Interviewer: The surface this nanobody covers is a stretch of strands and adjoining loops on a conserved domain protein from Ruminococcus.

The target sequence is: MLVSTENGTVLIDSFADIEAVIRRSAADGTAEIWLSGDAHYPAIAILLNGDHACVDFFGTDNGNIKMTPGNYPHEIMFRAGGEEWLAPANAVISLDEAVLCAEEFCHSLNLPACVTWQDGV

The starting nanobody is: AVQLQASGGGFVQPGGSLRLSCAASGFTSNFGAVGWFRQAPGKEREFVSSITFDFGIANYADSVKGRFTISRDNSKNTVYLQMNSLRAEDTATYYCAKVGHFFIPANAKYWGQGTQVTVSS

Co-folded model of the target and the binder:
């Protein structure tokens, strides 16, 4: 799995190691992590802020963007595309849900079934 | 500082072509996209096209698919929008901006000055 962070892109083959990157990054504050296979698509963007997350799925190189649903009572700031983004409450999930989405994606290279996705565009 | 400047607008007859340029500088992150947006008189600013910094993923509004092509040069300092088969409804001020997340005006930053495109017989 190609894992991209603000510090660059590395190949990580173990999901345990990918999960450790996700959780360590979340503990440091806001973080943005991308996962993709060798073909660069499909891909997911994992937006983190502590115990909160927003995950986006990119099915193809021309869009087909899906976003996590949520019911968090407040807007949450993330870094998205290298910029601050104030996510609406209906896009915010827990860190644990984001890790589950990442695990399913790493195994299937397809839209995770762990949440009911909404359109992101 | 981050700067984006759009240029290359002009007057063209229906069916004609124009190529817009967006000079983009000052970015410190490999994440995000350059987005093209347009605003016609009396209308809200709308998404036209985007291209990501990392893998060069292009996205298009349905109204321009098949007619417009977004690209960037090898230096990644300039983004182009090739507009073919222009129609009267393409008449607008065209802007480029950095887009972090979801290709809508509310999520775009560092708006430069726009460039006028007028399609009229």
């Amino acid at each position: 799995m190609l894992v991209s962070t603000e510090n660059g892109t590395v190949l990580i083959d173990s999901f345990a190691d990918i999960e450790a990157v996700i959780r360590r990054s979340a503990a440091d504050g806001t973080a943005e992590i991308w996962l993709s296979g060798d073909a660069h698509y499909p891909a997911i963007a994992i937006l983190l802020n502590g115990d909160h997350a927003c995950v986006d799925f990119f099915g193809t190189d021309n869009g087909n963007i899906k976003m996590t649903p949520g019911n968090y009572p407040h807007e949450i700031m993330f870094r998205a595309g290298g910029e601050e983004w104030l996510a609406p409450a209906n896009a915010v999930i827990s860190l644990d849900e984001a890790v589950l989405c990442a695990e399913e994606f790493c195994h299937s290279l397809n839209l995770p079934a762990c949440v009911t996705w909404q359109d992101g565009v | 500082a981050v700067q984006l400047q759009a240029s290359g607008g002009g007057f063209v007859q229906p069916g004609g072509s124009l190529r817009l340029s967006c000079a983009a500088s000052g970015f410190t992150s490999n994440f995000g996209a350059v987005g093209w947006f347009r605003q016609a008189p009396g209308k809200e600013r709308e998404f036209v096209s985007s291209i990501t910094f990392d893998f060069g993923i292009a996205n298009y509004a349905d109204s321009v698919k098949g007619r417009f092509t977004i690209s960037r040069d090898n230096s990644k300092n300039t983004v182009y929008l090739q507009m073919n088969s222009l129609r009267a409804e393409d008449t607008a001020t065209y802007y480029c901006a950095k887009v972090g997340h979801f290709f809508i005006p509310a999520n775009a930053k560092y708006w430069g000055q726009g460039t006028q495109v007028t399609v009229s017989s």

What does that surface offer?

Designer: It mixes aromatic side chains, such as target W34 and W85, with acids, such as target E6, E32, D56 and E83. All structures and effects on binding here are computed predictions, not measurements. Residues are numbered sequentially along each chain, without an antibody scheme. Each mutant carries swaps in the binder and is compared with the parent, the best design so far.

Interviewer: Is the K109->N mutant an improvement over the starting design?

Designer: No, it's a predicted step backward. Binder K109, in CDR3, rests against target E83, and with asparagine there the nanobody cannot be placed reliably. A long, positive side chain probably suits that acid better than a short, neutral one.

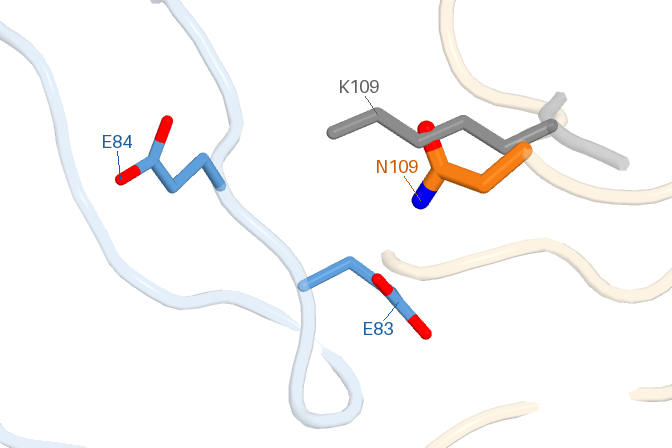
The K109->N swap near target E83 and E84, with the old side chain gray, the new one orange and target residues blue. Throughout, dashed lines are the polar contacts of just the one model drawn; only those that persist from model to model count as bonds in the text.

Interviewer: Tighter or looser binding after A58->Y together with K109->N?

Designer: Neither, really, in the prediction, so the parent stays. In CDR2, binder A58 only grazes target D61 and N62. Tyrosine lies against both and target Y41, with hydrogen bonds to D61 and Y41, while binder N109 hardly reaches target E83. Since K109->N alone is worse, the tyrosine appears to compensate.

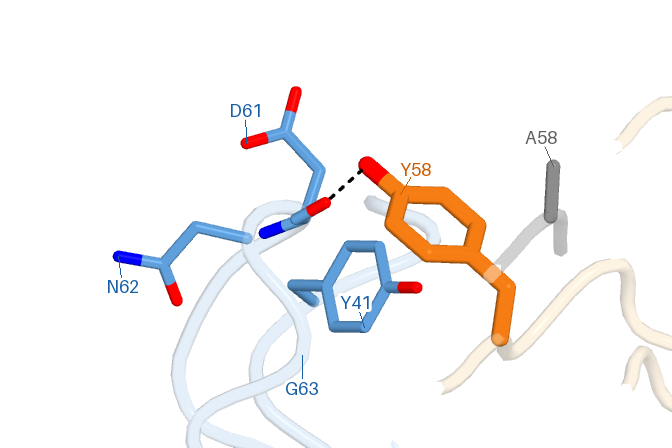
The A58->Y swap with target Y41, D61, N62 and G63.

Interviewer: Does A58->S with N107->F hurt binding?

Designer: Yes, it's predicted to. Binder N107, in CDR3, hydrogen-bonds to target W85, which a phenylalanine side chain cannot do. That may be the cost, but the mutant has no dependable modelled position, and the effects of the swaps can't be separated.

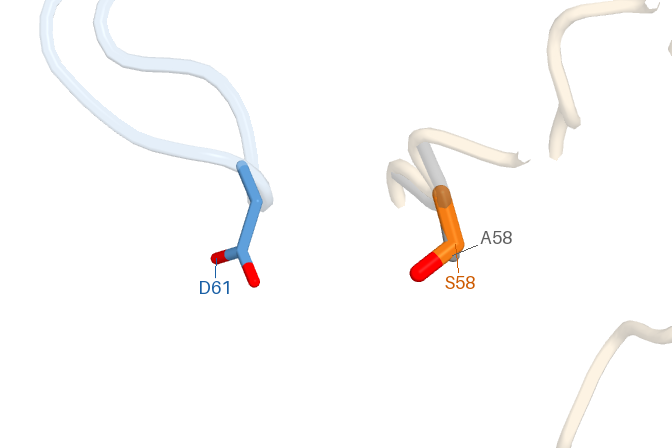
The A58->S swap near target D61, with the mutant laid onto the parent's pose.

Interviewer: Does F31->Y improve on the parent?

Designer: No, predicted binding gets worse. Binder F31, in CDR1, nestles among target S4, T5, E6, E32, W34 and G81. Tyrosine adds only a hydroxyl, so space at the ring's tip may be limited, though there is no trustworthy structure of the mutant to confirm it.

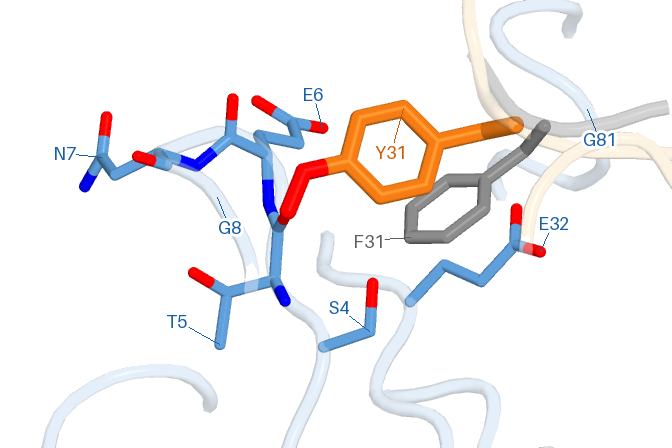
The F31->Y swap among target S4, T5, E6, E32 and G81.

Interviewer: Tighter or looser after N107->L?

Designer: Looser, by the prediction, and the binder's placement becomes uncertain. Leucine is about the size of asparagine but lacks the amide for a hydrogen bond to target W85. This swap comes alone, so it is better evidence that the polar group matters.

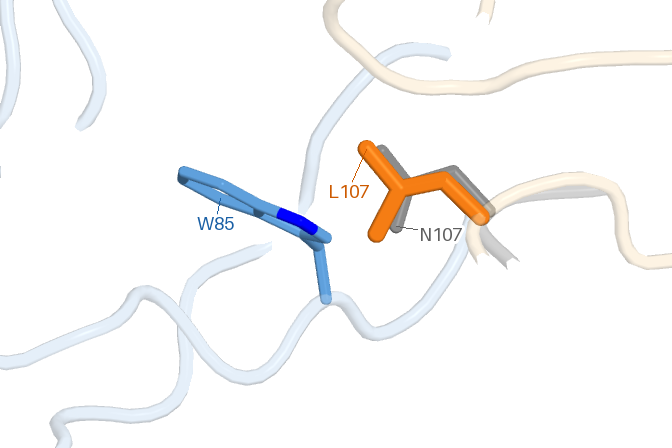
The N107->L swap beside target W85.

Interviewer: Does F31->A hurt binding?

Designer: No, predicted binding is essentially unchanged, and the parent stays. Of the ring's contacts, alanine keeps only target G81, and the nanobody shifts. Binder T52 now meets target W34 and binder D54 hydrogen-bonds to target S4, while binder S29 loses its bond to target E6. The rearrangement may offset the missing ring.

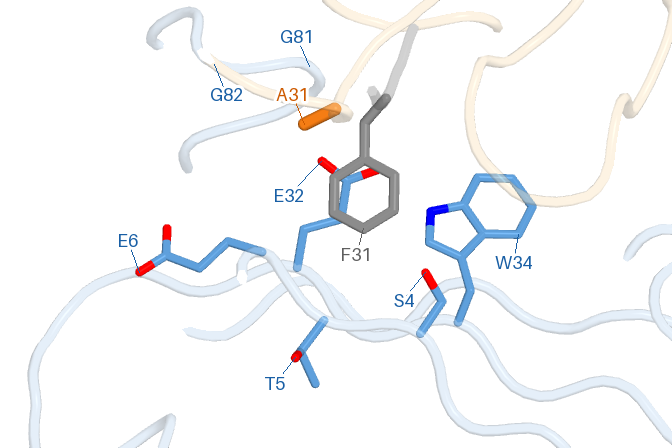
The F31->A swap with target S4, E6, E32, W34 and G81.

Interviewer: Is the S29->D mutant an improvement?

Designer: No, it's computed to be a step backward, with no clear docking position. Binder S29, in CDR1, hydrogen-bonds to target E6. Aspartate replaces a hydrogen-bond donor with a negative charge beside that glutamate, so repulsion is a likely explanation.

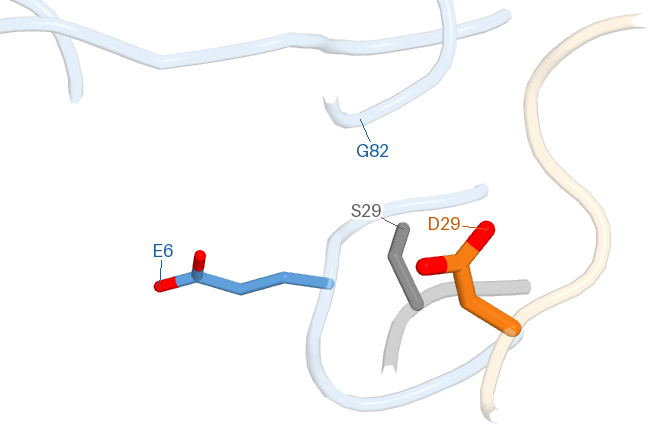
The S29->D swap near target E6 and G82.

Interviewer: Is binding tighter or looser with H101->W?

Designer: It's expected to be looser. Binder H101, in CDR3, fits against target L47, A80 and W85 and hydrogen-bonds to target D56. The mutant settles into no convincing arrangement. Tryptophan may be too bulky to fit there while also satisfying the aspartate.

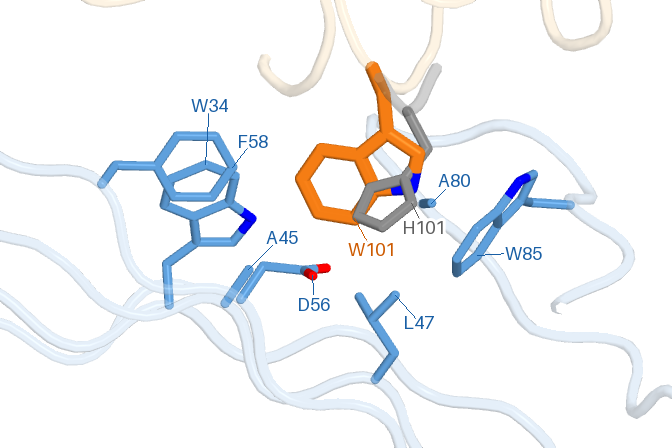
The H101->W swap among target L47, D56, A80 and W85.

Interviewer: Does A58->N harm binding?

Designer: No, it's essentially unchanged in the prediction, so the swap isn't kept. Binder N58 gains a backbone hydrogen bond with target Y41, and binder I57 and F102 reach target F58. But F102 also leaves target D56, M67 and W85, so gains and losses may cancel.

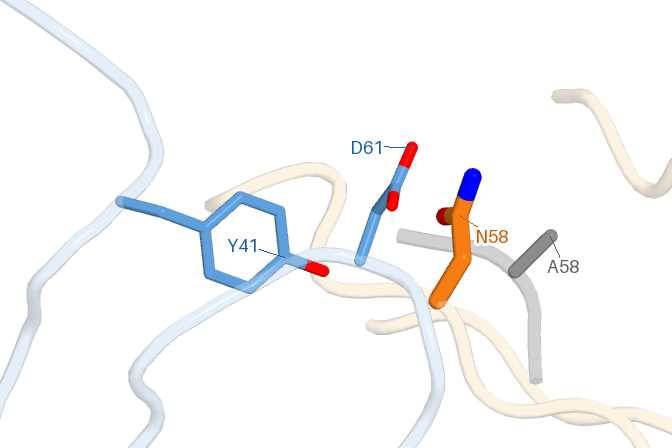
The A58->N swap beside target Y41 and D61.

Interviewer: Is G100->H with H101->F an improvement over the parent?

Designer: No, it's predicted to bind less well. In the parent's CDR3, G100 bonds backbone to backbone with target G81, and H101 bonds to target D56. Phenylalanine cannot supply the latter bond, and histidine in place of glycine could crowd the loop. Without a reliable structure, either swap could be responsible.

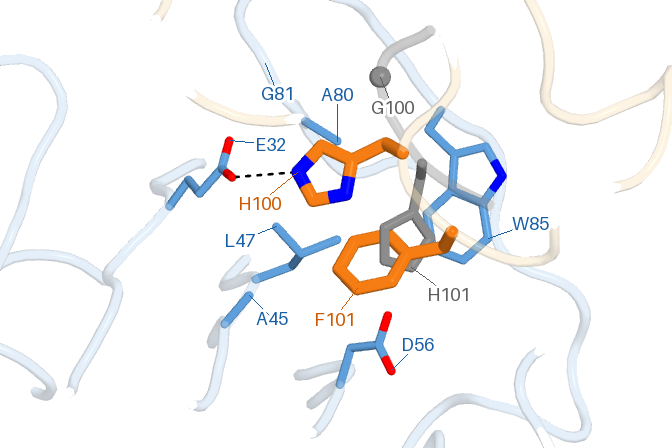
The G100->H and H101->F swaps with target E32, L47, D56, G81 and W85.

Interviewer: Tighter or looser after N30->R and G100->V?

Designer: Much tighter, by the prediction, and this mutant becomes the parent. Binder N30, in CDR1, has no steady partner. Arginine there lies along target E6 and G8 and hydrogen-bonds to target T9 and the backbone of T5 and G8, while its own backbone bonds to E6. Binder V100 trades glycine's backbone bond with target G81 for contact with target E83 and W85.

Interviewer: Why might that chemistry fit?

Designer: Arginine brings reach, hydrogen-bond donors and positive charge to a polar, acidic edge, and valine offers a compact nonpolar surface to the tryptophan. Both plausibly help, but they arrive together, so neither gets the credit alone.

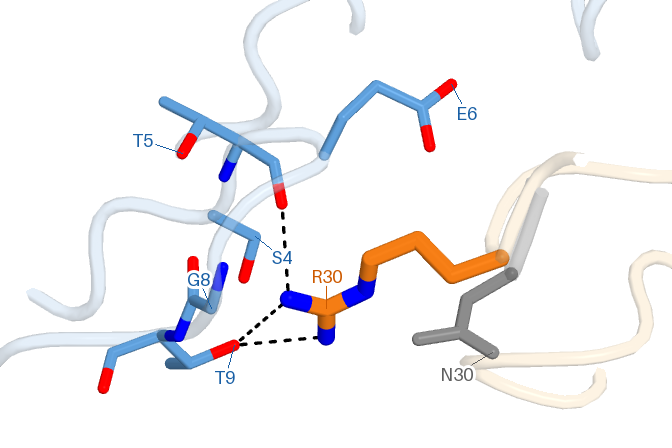
The N30->R swap with target S4, T5, E6, G8 and T9.

Interviewer: Does F31->H hurt this parent's binding?

Designer: No, it's predicted to help, and it is carried forward. Histidine keeps the ring's contacts with target S4, T5, E6, E32 and W34. Nearby, binder R30 and D54 gain hydrogen bonds to target S4, and binder T52 meets target W34. A smaller, polar ring may suit this site better than phenylalanine or the longer tyrosine, although the tyrosine result comes from a different parent.

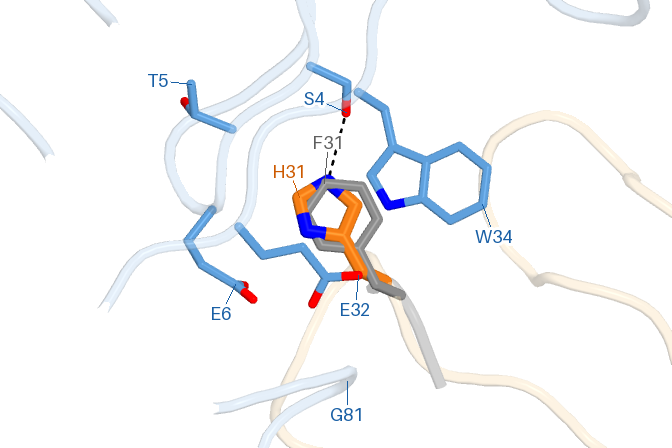
The F31->H swap among target S4, T5, E6, E32 and W34.

Interviewer: Is F102->P with F103->A an improvement?

Designer: No, it's modelled as on par, and neither CDR3 swap is kept. Proline preserves binder F102's contacts with target W34 and F58. Binder F103 spreads over target I65, K66, M67, D119 and G120, whereas alanine touches target D56 and bonds backbone to backbone with target V121. Those new contacts may make up for the lost surface.

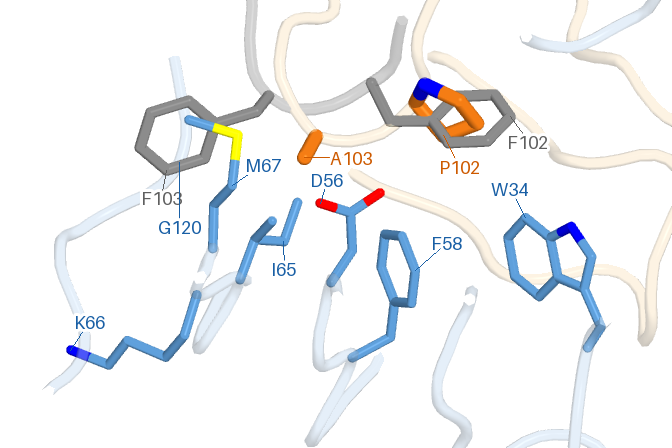
The F102->P and F103->A swaps with target W34, D56, F58, I65 and M67.

Interviewer: Tighter or looser with F103->A alone?

Designer: Neither, as predicted, so the parent stands. Alanine again exchanges the ring's broad contact for target D56 and the backbone bond with target V121. Binder H101 also gains target L47, and binder I104 gains target W85. The loop seems able to resettle without the ring, and without needing the proline.

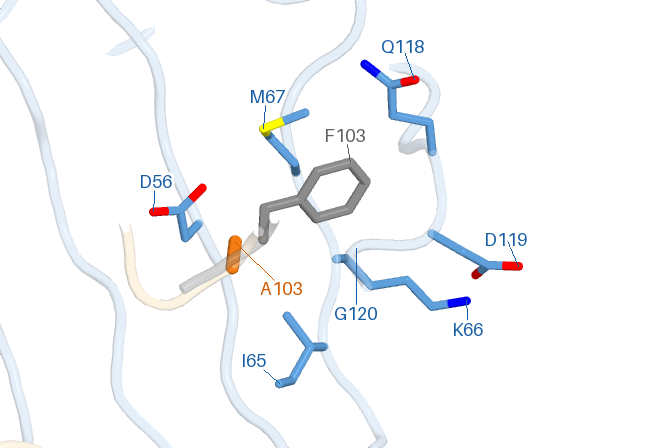
The F103->A swap near target D56, I65, K66, M67, D119 and G120.

Interviewer: Do K98->N and H101->M together hurt binding?

Designer: Yes, the predicted loss is large, and no dependable complex emerges. Binder K98, in CDR3, forms a salt bridge with target E83 and a hydrogen bond to the backbone of target G81, while binder H101 bonds to target D56. Asparagine lacks the charge and methionine lacks the donor. Losing partners for both acids probably explains the drop, though each swap's share is unknown.

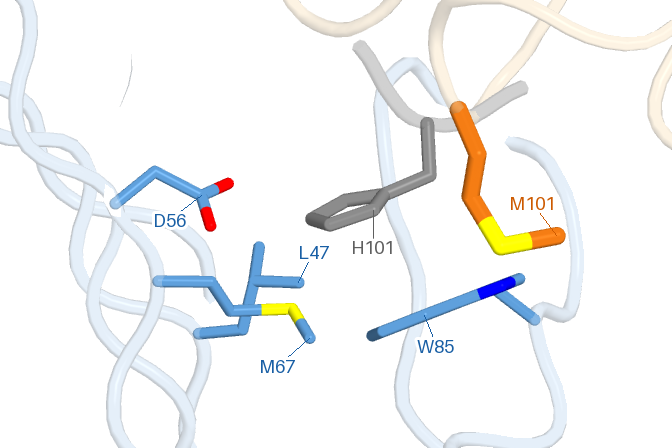
The H101->M swap near target L47, D56, M67 and W85, with the mutant laid onto the parent's pose.

Interviewer: Is the F102->Y mutant better than the parent?

Designer: Yes, it's a predicted improvement, and it becomes the parent. The ring stays against target W34 and F58 and now also meets target A45 and E32, hydrogen-bonding to the latter. Binder V100 loses touch with target E83. The added hydroxyl likely gives the glutamate a partner while preserving the aromatic contacts.

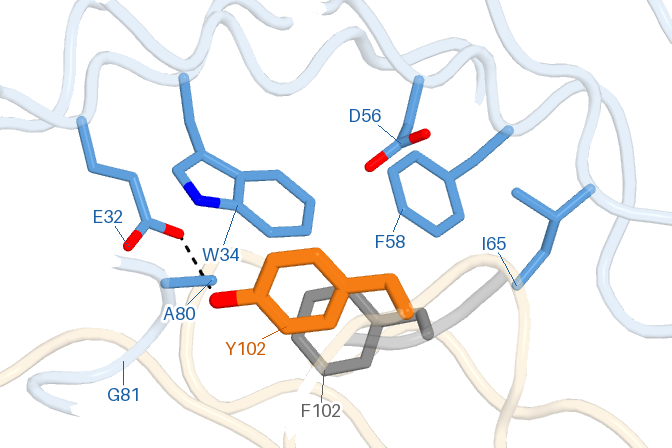
The F102->Y swap with target E32, W34, D56 and F58.

Interviewer: Tighter or looser after N59->F?

Designer: Neither, really, by the computation, and the swap is left behind. In CDR2, binder N59 only brushes target D61, G63 and I65. Phenylalanine sits against target F58 and I65, but binder Y102 loses target A45. The contacts don't clearly explain why the added nonpolar surface brings no gain.

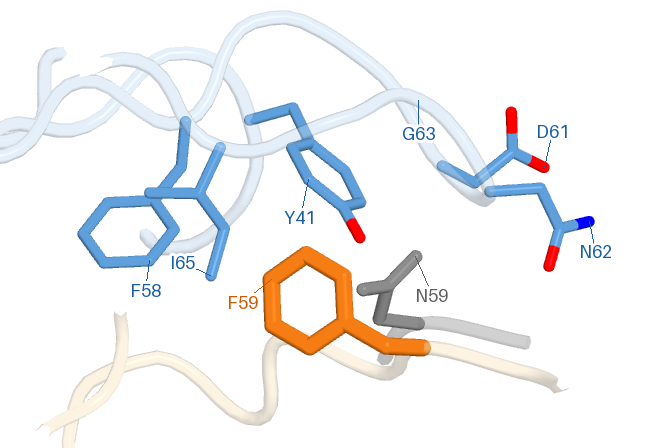
The N59->F swap near target F58, D61, G63 and I65.

Interviewer: Does F103->A hurt binding with binder Y102 next door?

Designer: No, predicted binding is essentially unchanged, so the parent keeps F103. Alanine retains target I65 and M67, gives up target K66, Q118, D119 and G120, and again makes the backbone bond with target V121. A long list of contacts evidently need not make a side chain essential.

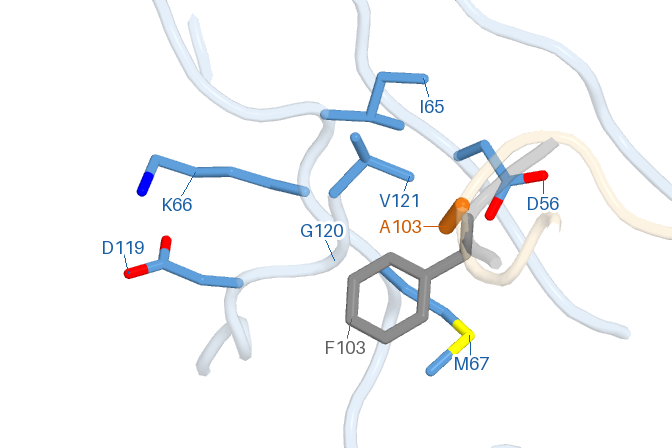
The F103->A swap with target I65, K66, M67, D119, G120 and V121.

Interviewer: Which design ranks highest overall?

Designer: The one carrying N30->R, F31->H, G100->V and F102->Y. It is predicted to bind far better than the start, with a confidently modelled interface.

Its sequence is: AVQLQASGGGFVQPGGSLRLSCAASGFTSRHGAVGWFRQAPGKEREFVSSITFDFGIANYADSVKGRFTISRDNSKNTVYLQMNSLRAEDTATYYCAKVVHYFIPANAKYWGQGTQVTVSS

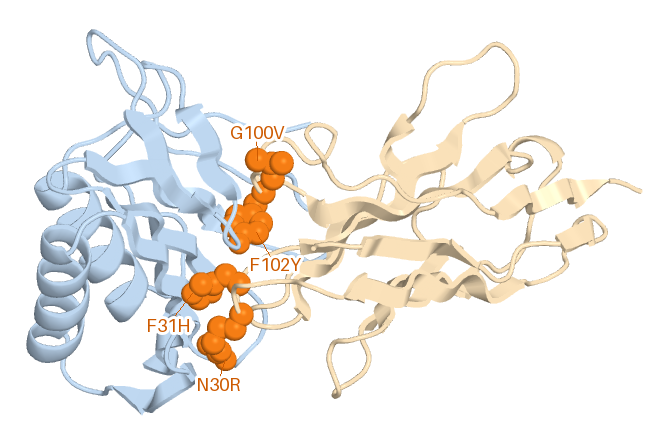
The whole final complex, with the target pale blue, the binder pale orange and the side chains that differ from the start as orange spheres.

Interviewer: So what does this target want from a binder?

Designer: The predictions favor hydrogen-bond donors and positive charges facing its acids, with well-fitted contacts on its aromatic residues. In CDR1, that means binder S29 beside target E6, the long R30 along the target stretch from S4 to T9, and the compact, polar H31 against target E32 and W34. In CDR3, it means binder K98 and K109 at target E83, H101 at target D56, a small nonpolar V100 on target W85, and Y102 joining aromatic contact with a bond to target E32. The support for binder R30 and V100 is as a pair.

Binder positions 58, 59 and 103 look more tolerant, and extra bulk there yields no design above its parent. The predictions argue against an acid at binder position 29, tyrosine at 31, tryptophan at 101 and nonpolar side chains at 107. Above all, they favor keeping the binder's partners for target D56 and E83.